# Fitting a two-helix minibinder to a phage head-to-tail connector protein

Target, a head-to-tail connector complex protein from Caudoviricetes: MEQSILRSIKKMCNIDPSLTVFDDVILMHTNAVFSDLEQLGVGPVGGYMIEDDAPTWGDFLGDDPRWSSVKSYVYFRVRLMFDPPQTQYLVASFDEQVKKMEWRLNVTREGDSWIDPSLPAA

Starting binder, 67 residues: QPPMSEEEFDEFAMEELQRLLNLQDAINENPGGPSPEPTPAEEELVAAFQDFMDRLFDLEEALAAAQ

This is the structural model for those sequences.
């Protein structure tokens, strides 16, 4: 299994990992998705960013149990930005799928966090 | 009950995701037209992706709850 974030995303976009001509655009898309993940509470506090093929999924996810769903979200988002759907139905449907994935990621995060029944108002 | 190891599950999920995304290429080569109404191929792809996503998140959510 490929552990490099950049190279695995390139494989998912059907780009040969040794072909570097698309690296700048793939990195740009990937880092935009990492910014969205930070807003959902996924990944390191303060955000995550990559600049080459050295960072691994382990570096980003650590002990997060959501490895496959987070990786799937990143792959899906970057692939849609790099190779967008050509039909109105797929564009609309995949936009809804992205929102559903984001909702699921946020709900899973809340299940992992402290429940605030004793906030100062309680 | 998950029937596979974490690494096997990740490999399955990535292969399935790639398969679904590559079906988009086939649809793009044979679009049904500019209509918002879906073709059978488009409906099948969206349904398969939704099923994949639901199964993926359900499994990980169940694993988190077992902690």

The site was a largely helical face of the target, plus the loop running from its D83 to T87. Binder helix 1 lay along target M12, Y75, F76 and R79 and reached that loop. The binder's connecting loop passed target Y89, and helix 2 ran back across target F94, Q97, M101 and R104 toward S68 and S69. All structures and binding changes here were computed, not measured.

Each step made one or more replacements in the incumbent, meaning the best binder so far, and only a predicted improvement was carried forward.

## Helix 2 and the area around the connecting loop

Step 1 was M53L, at a helix 2 methionine that rested against target Q97 and M101. This binder was predicted to bind about as strongly as the incumbent. Leucine kept both partners, suggesting that either hydrophobic side chain could serve, although binder D54 lost its salt bridge to target R104.

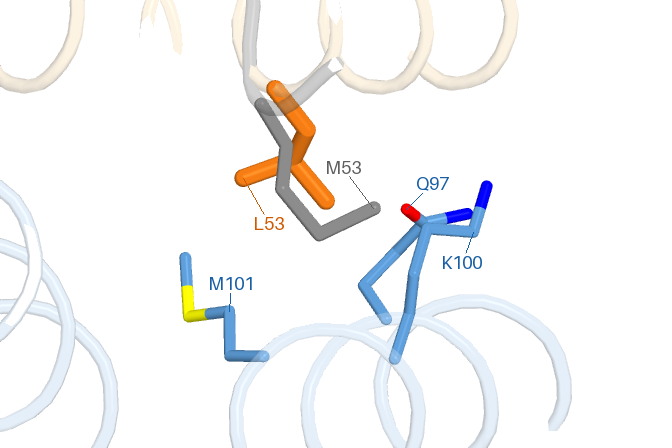
M53L beside target Q97, K100 and M101, with the old side chain in gray, the new one in orange and target residues in blue. Throughout, dashed lines are the polar contacts of just the one model drawn; the text follows the consensus of the predictions, so the two can differ.

Step 2, P36S, replaced a loop proline that only grazed target Q88 and Y89. The model estimated that binding was essentially unchanged. Serine just brushed target Q88, so there was probably little interaction to gain or lose.

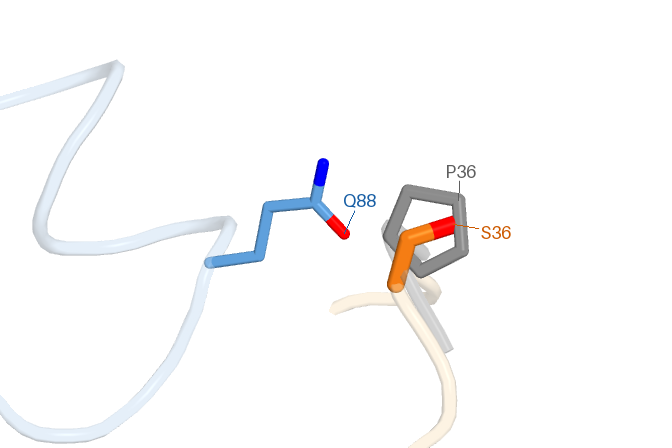
P36S shown with target Q88.

Step 3, I27V, shortened a helix 1 side chain that leaned on target L90. Grafting it onto the incumbent left the predicted grip about the same. Valine made no steady target contact, which suggested that this hydrophobic touch was dispensable.

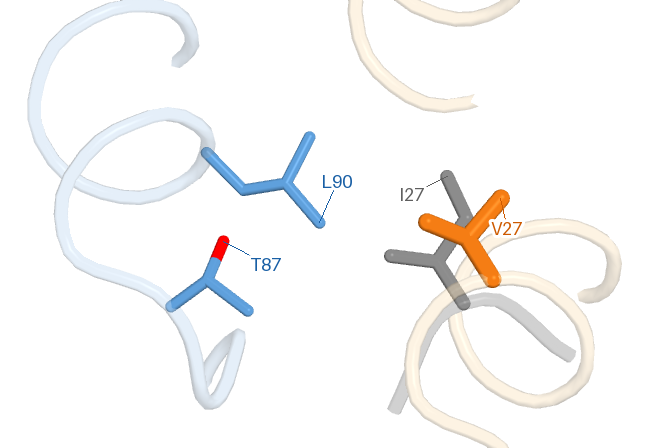
I27V near target T87 and L90.

Step 4 combined I27M with E42M. Both old residues touched target L90, and the glutamate also lay against target T87 and Y89, with a hydrogen bond to T87. The predicted affinity roughly equalled the incumbent's. Binder M27 still reached target L90, while binder M42 stayed against target T87 and Y89 without the hydrogen bond. Nonpolar contact may have been an adequate substitute.

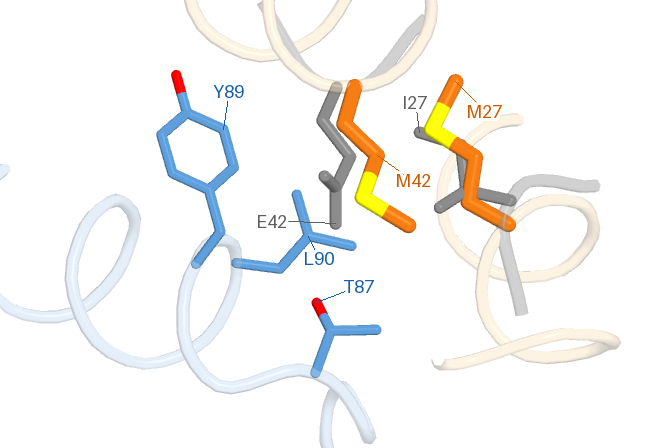
E42M and I27M with target T87, Y89 and L90.

Step 5, P36G with E37P, moved a proline one place along the loop. The original proline skimmed target Q88 and Y89, and the glutamate had no steady partner. This binder was computed to hold about as well as the incumbent. Neither new residue engaged the target. A new backbone hydrogen bond between binder P34 and target Q88 may have offset the loss of contact between binder I27 and target L90.

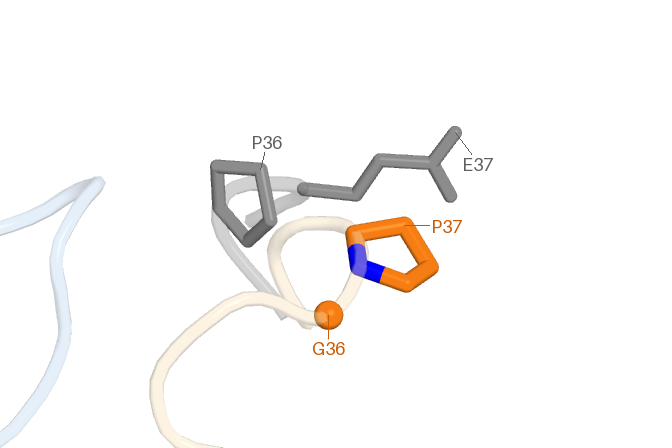
P36G and E37P, with the old binder laid onto the new pose and no target residue close enough to draw.

Step 6 was P38F, at the loop proline that sat against target Y89. The model estimated that it diminished binding greatly. No reliable bound arrangement emerged, so there were no new contacts to interpret. Proline restricts the backbone, and it may have been shaping the approach to helix 2.

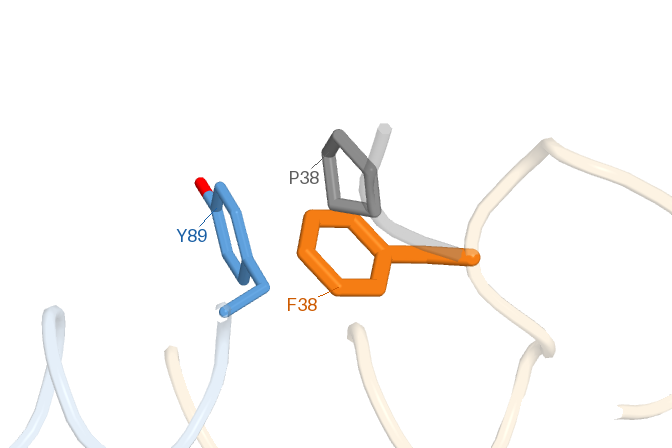
P38F next to target Y89.

## The target's surface from R79 to F94

Step 7, still on the starting design, was Q24M. This helix 1 glutamine hydrogen-bonded to the backbone of target D83 and touched target P85. The replacement improved the predicted grip and became the incumbent. Methionine gave up the hydrogen bond, kept target P85 and reached target F94. A flexible nonpolar chain probably suited the space between those two rings better than an amide did.

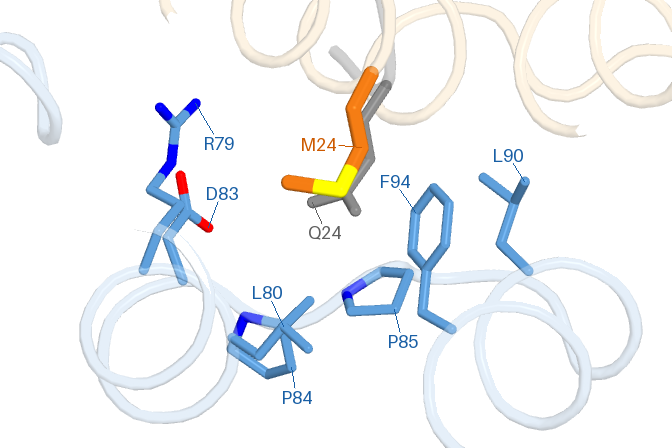
Q24M among target R79, L80, D83, P84, P85, L90 and F94.

Step 8 was D25T. The aspartate formed a hydrogen bond with target N14 and a salt bridge with target R79, but also sat near the negatively charged target D83. The predicted affinity exceeded the incumbent's, and the replacement was kept. Threonine hydrogen-bonded to both R79 and D83 on the target. The likely benefit was that a neutral hydroxyl could engage these opposite charges while repelling neither.

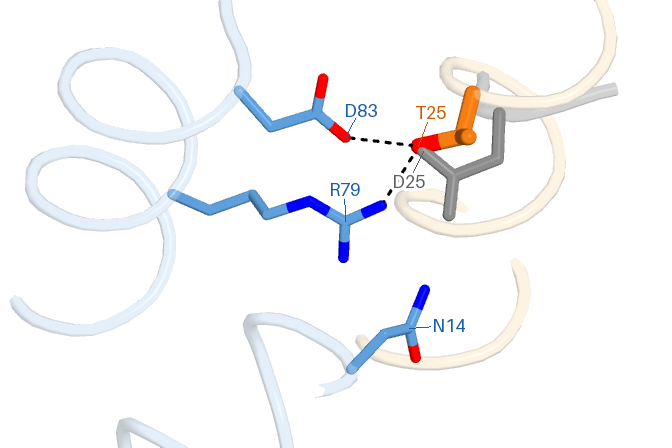
D25T with target N14, R79 and D83.

Step 9 paired N28D with L45P. The asparagine hydrogen-bonded to the backbone of target P84 and Q86, and the leucine lay against target L90 and F94. This binder was predicted to bind more weakly than the incumbent. Aspartate bonded to target Q86 and T87 but no longer to P84, while proline made no steady contact. Aspartate lacks asparagine's side-chain hydrogen-bond donor, and proline tends to disrupt helices, so either could have been responsible.

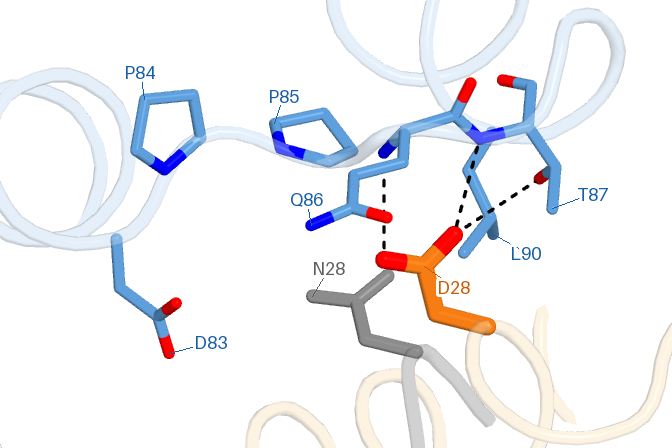
N28D beside target D83, P84, P85, Q86, T87 and L90.

Step 10, P34D, changed a loop proline with no steady target partner. By the model's estimate, binding stayed about level. Aspartate found no partner either, a plausible reason for the lack of effect.

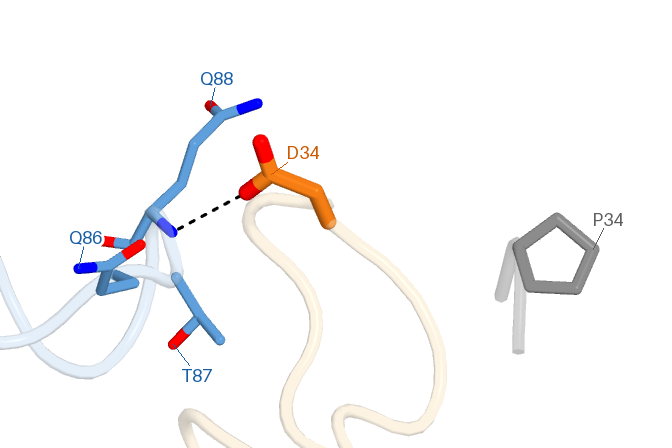
P34D near target Q86, T87 and Q88, with the old binder laid onto the new pose.

Step 11 brought together N28M, Q50L and Q67Y. The asparagine held the backbone of target P84 and Q86, whereas binder Q50 only brushed target Q97 and K100, and binder Q67 grazed target P65. Grafting all three onto the incumbent loosened its predicted grip. Methionine touched target P85, Q86 and L90, leucine met target Q97, and tyrosine had no steady contact. Losing the asparagine's hydrogen bonds was a plausible cost, though the combination did not isolate it.

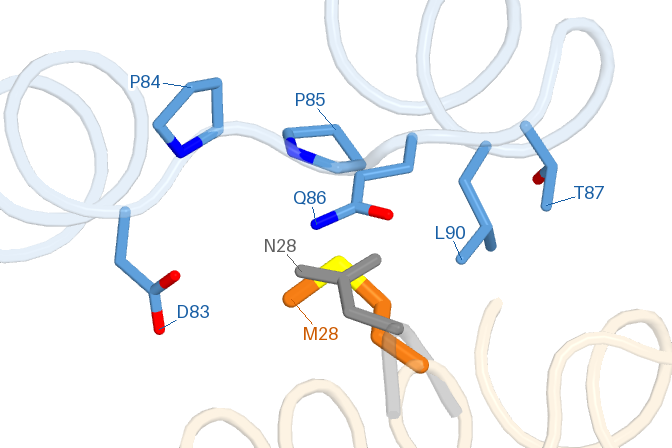
N28M against target D83, P84, P85, Q86, T87 and L90.

Step 12, M24Q, put glutamine back where methionine now nestled against target L80, P85 and F94. The computed affinity trailed the incumbent's. Glutamine recovered its hydrogen bond to the target D83 backbone and still touched F94, but lost L80 and P85. Together with step 7, this suggested that filling the hydrophobic recess was worth more than that polar bond.

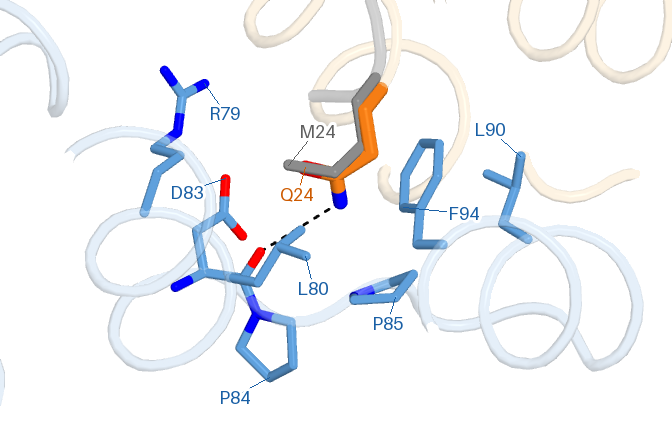
M24Q surrounded by target R79, L80, D83, P84, P85, L90 and F94.

Step 13 was P38W, again at the proline resting on target Y89. This binder was predicted to bind far more weakly than the incumbent. Tryptophan still touched that tyrosine, but distant contacts disappeared: binder M14, M53 and F57 lost target S68, Q97 and S69, respectively. Both aromatic replacements had now fared badly, perhaps because extra bulk or lost loop rigidity altered how the helices sat.

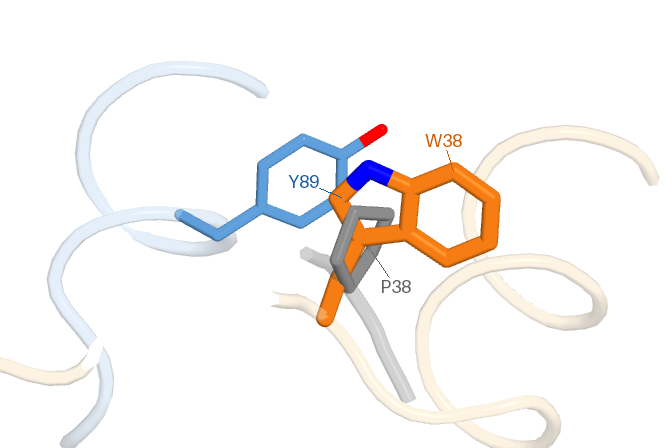
P38W alongside target Y89.

## Along both helices and the loop between them

Step 14 combined M14F with A64R. The methionine contacted target M12, S68, K71, S72 and Y75, and the alanine touched target P65. The model estimated that the pair boosted binding, and both were carried forward. Phenylalanine settled against target K11, M12 and Y75, arginine stayed on target P65, and binder M24 gained contact with target D83 and P84. An aromatic ring plausibly suited the methionine and tyrosine patch, but neither replacement was tested alone.

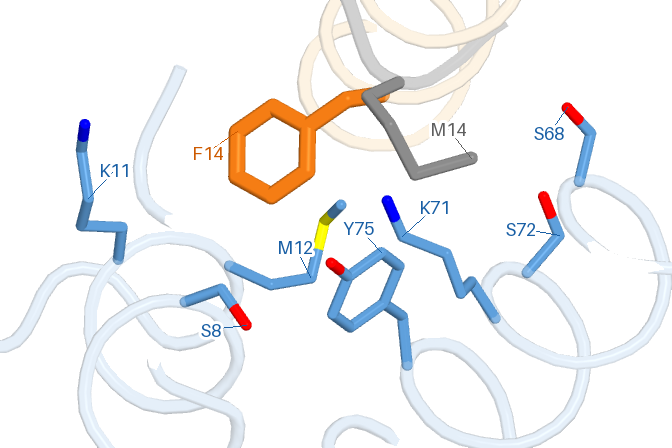
M14F with target S8, K11, M12, S68, K71, S72 and Y75.

Step 15, E6P, replaced a glutamate near the start of helix 1 that had no steady target contact. Adding it to the incumbent left the modelled grip essentially unchanged. Proline made no steady contact either, and was probably tolerated because a helix's first turn accommodates it fairly easily.

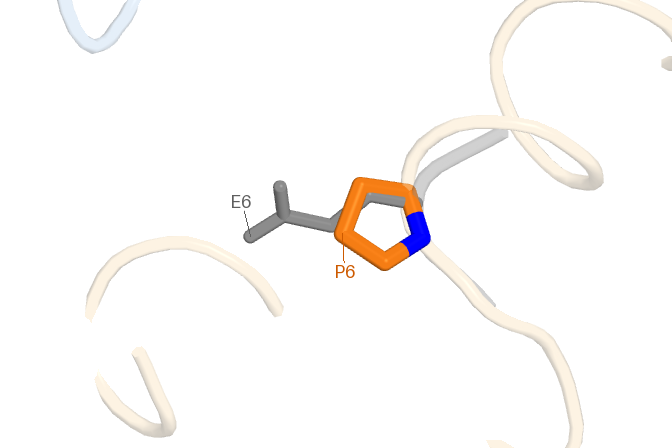
E6P, with no target residue near enough to be drawn.

Step 16 combined P34D, P36G and E61D. Binder P34 had no steady partner, binder P36 grazed target Q88 and Y89, and binder E61 formed a salt bridge with target R104. The predicted affinity exceeded the incumbent's, so all three were kept.

Binder D34 now lay against target T87 and hydrogen-bonded with target Q88, glycine remained marginal, and binder D61 preserved the salt bridge. Binder E6, F9 and D10 also picked up target W67. P34D alone and P36G with E37P had been neutral in earlier incumbents. Glycine may have freed the loop to position the aspartate, although E61D or the changed background could also have mattered.

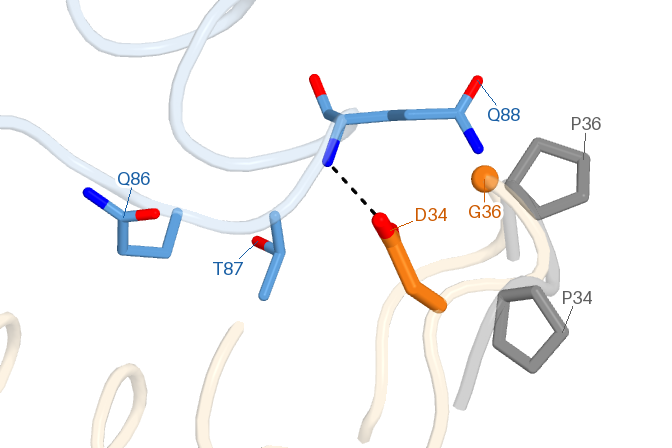
P34D and P36G beside target Q86, T87 and Q88.

Step 17 paired T25R with F57A. The threonine hydrogen-bonded to target R79 and D83, and the phenylalanine lay along target K100 and R104. This binder was expected to bind more weakly than the incumbent. Arginine hardly reached the threonine's partners, alanine only skimmed target R104, and binder D54 lost its salt bridge to target K100. A long positive side chain beside target R79, the missing ring on helix 2, or both could explain the drop.

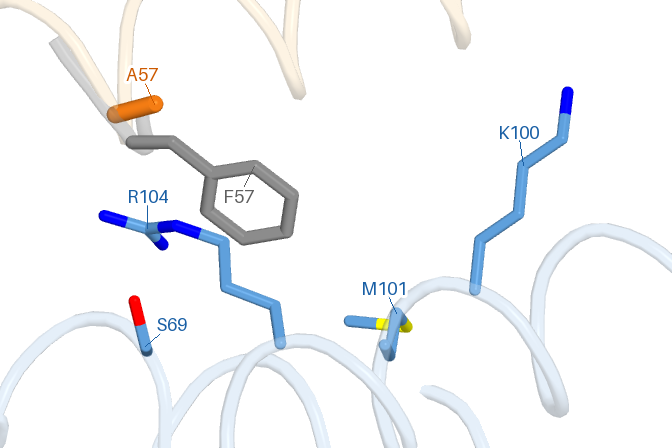
F57A with target S69, K100, M101 and R104.

Step 18, Q1S, changed the binder's first residue, which had no steady target contact. The model estimated no real change in binding. Serine was similarly unengaged. Binder D54 and F57 lost their contacts with target K100, a distant shift that nothing at position 1 explained.

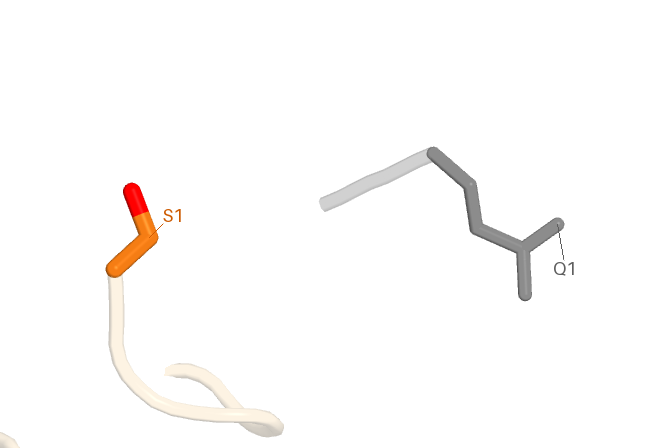
Q1S, with the old binder laid onto the new pose and no target residue within drawing range.

## The whole interface

The best design was the one from step 16, carrying M14F, Q24M, D25T, P34D, P36G, E61D and A64R. It was predicted to bind far better than the starting design, and its interface was modelled with confidence.

Final binder: QPPMSEEEFDEFAFEELQRLLNLMTAINENPGGDSGEPTPAEEELVAAFQDFMDRLFDLEDALRAAQ

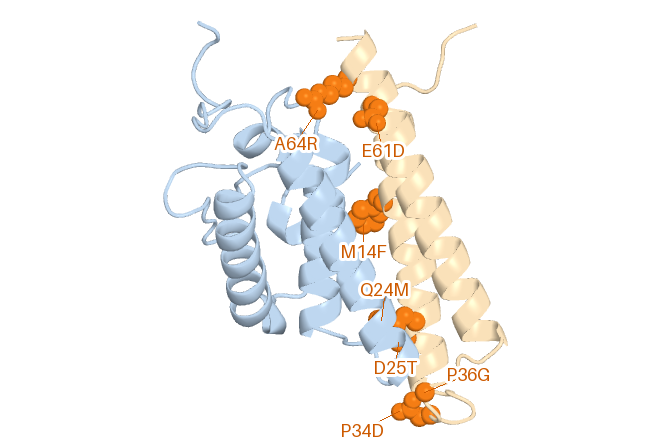
The final complex, with the target in pale blue, the binder in pale orange and side chains that differ from the start as orange spheres.

The predictions most clearly favored two features of binder helix 1, each tested alone. Position 24 preferred a flexible hydrophobic side chain, methionine, among target L80, P85 and F94. Position 25 preferred a small, neutral hydrogen-bonding one, threonine, beside target R79 and D83.

Combined replacements gave less specific support. The favored binder had an aromatic ring at 14 against target M12 and Y75, introduced with arginine at 64, which in the final complex paired with target E110. It also had aspartate at 34 by target Q88, glycine at 36 and an acid at 61 facing target R104. It retained asparagine at 28 for the target loop's backbone, leucine at 45 on target L90 and F94, and phenylalanine at 57 along target K100 and R104.

Above all, the predictions favored keeping binder P38 against target Y89 and avoiding large aromatics there. They also disfavored combinations that removed the amide at 28, put proline into helix 2 at 45, or placed arginine at 25 while stripping the ring from 57.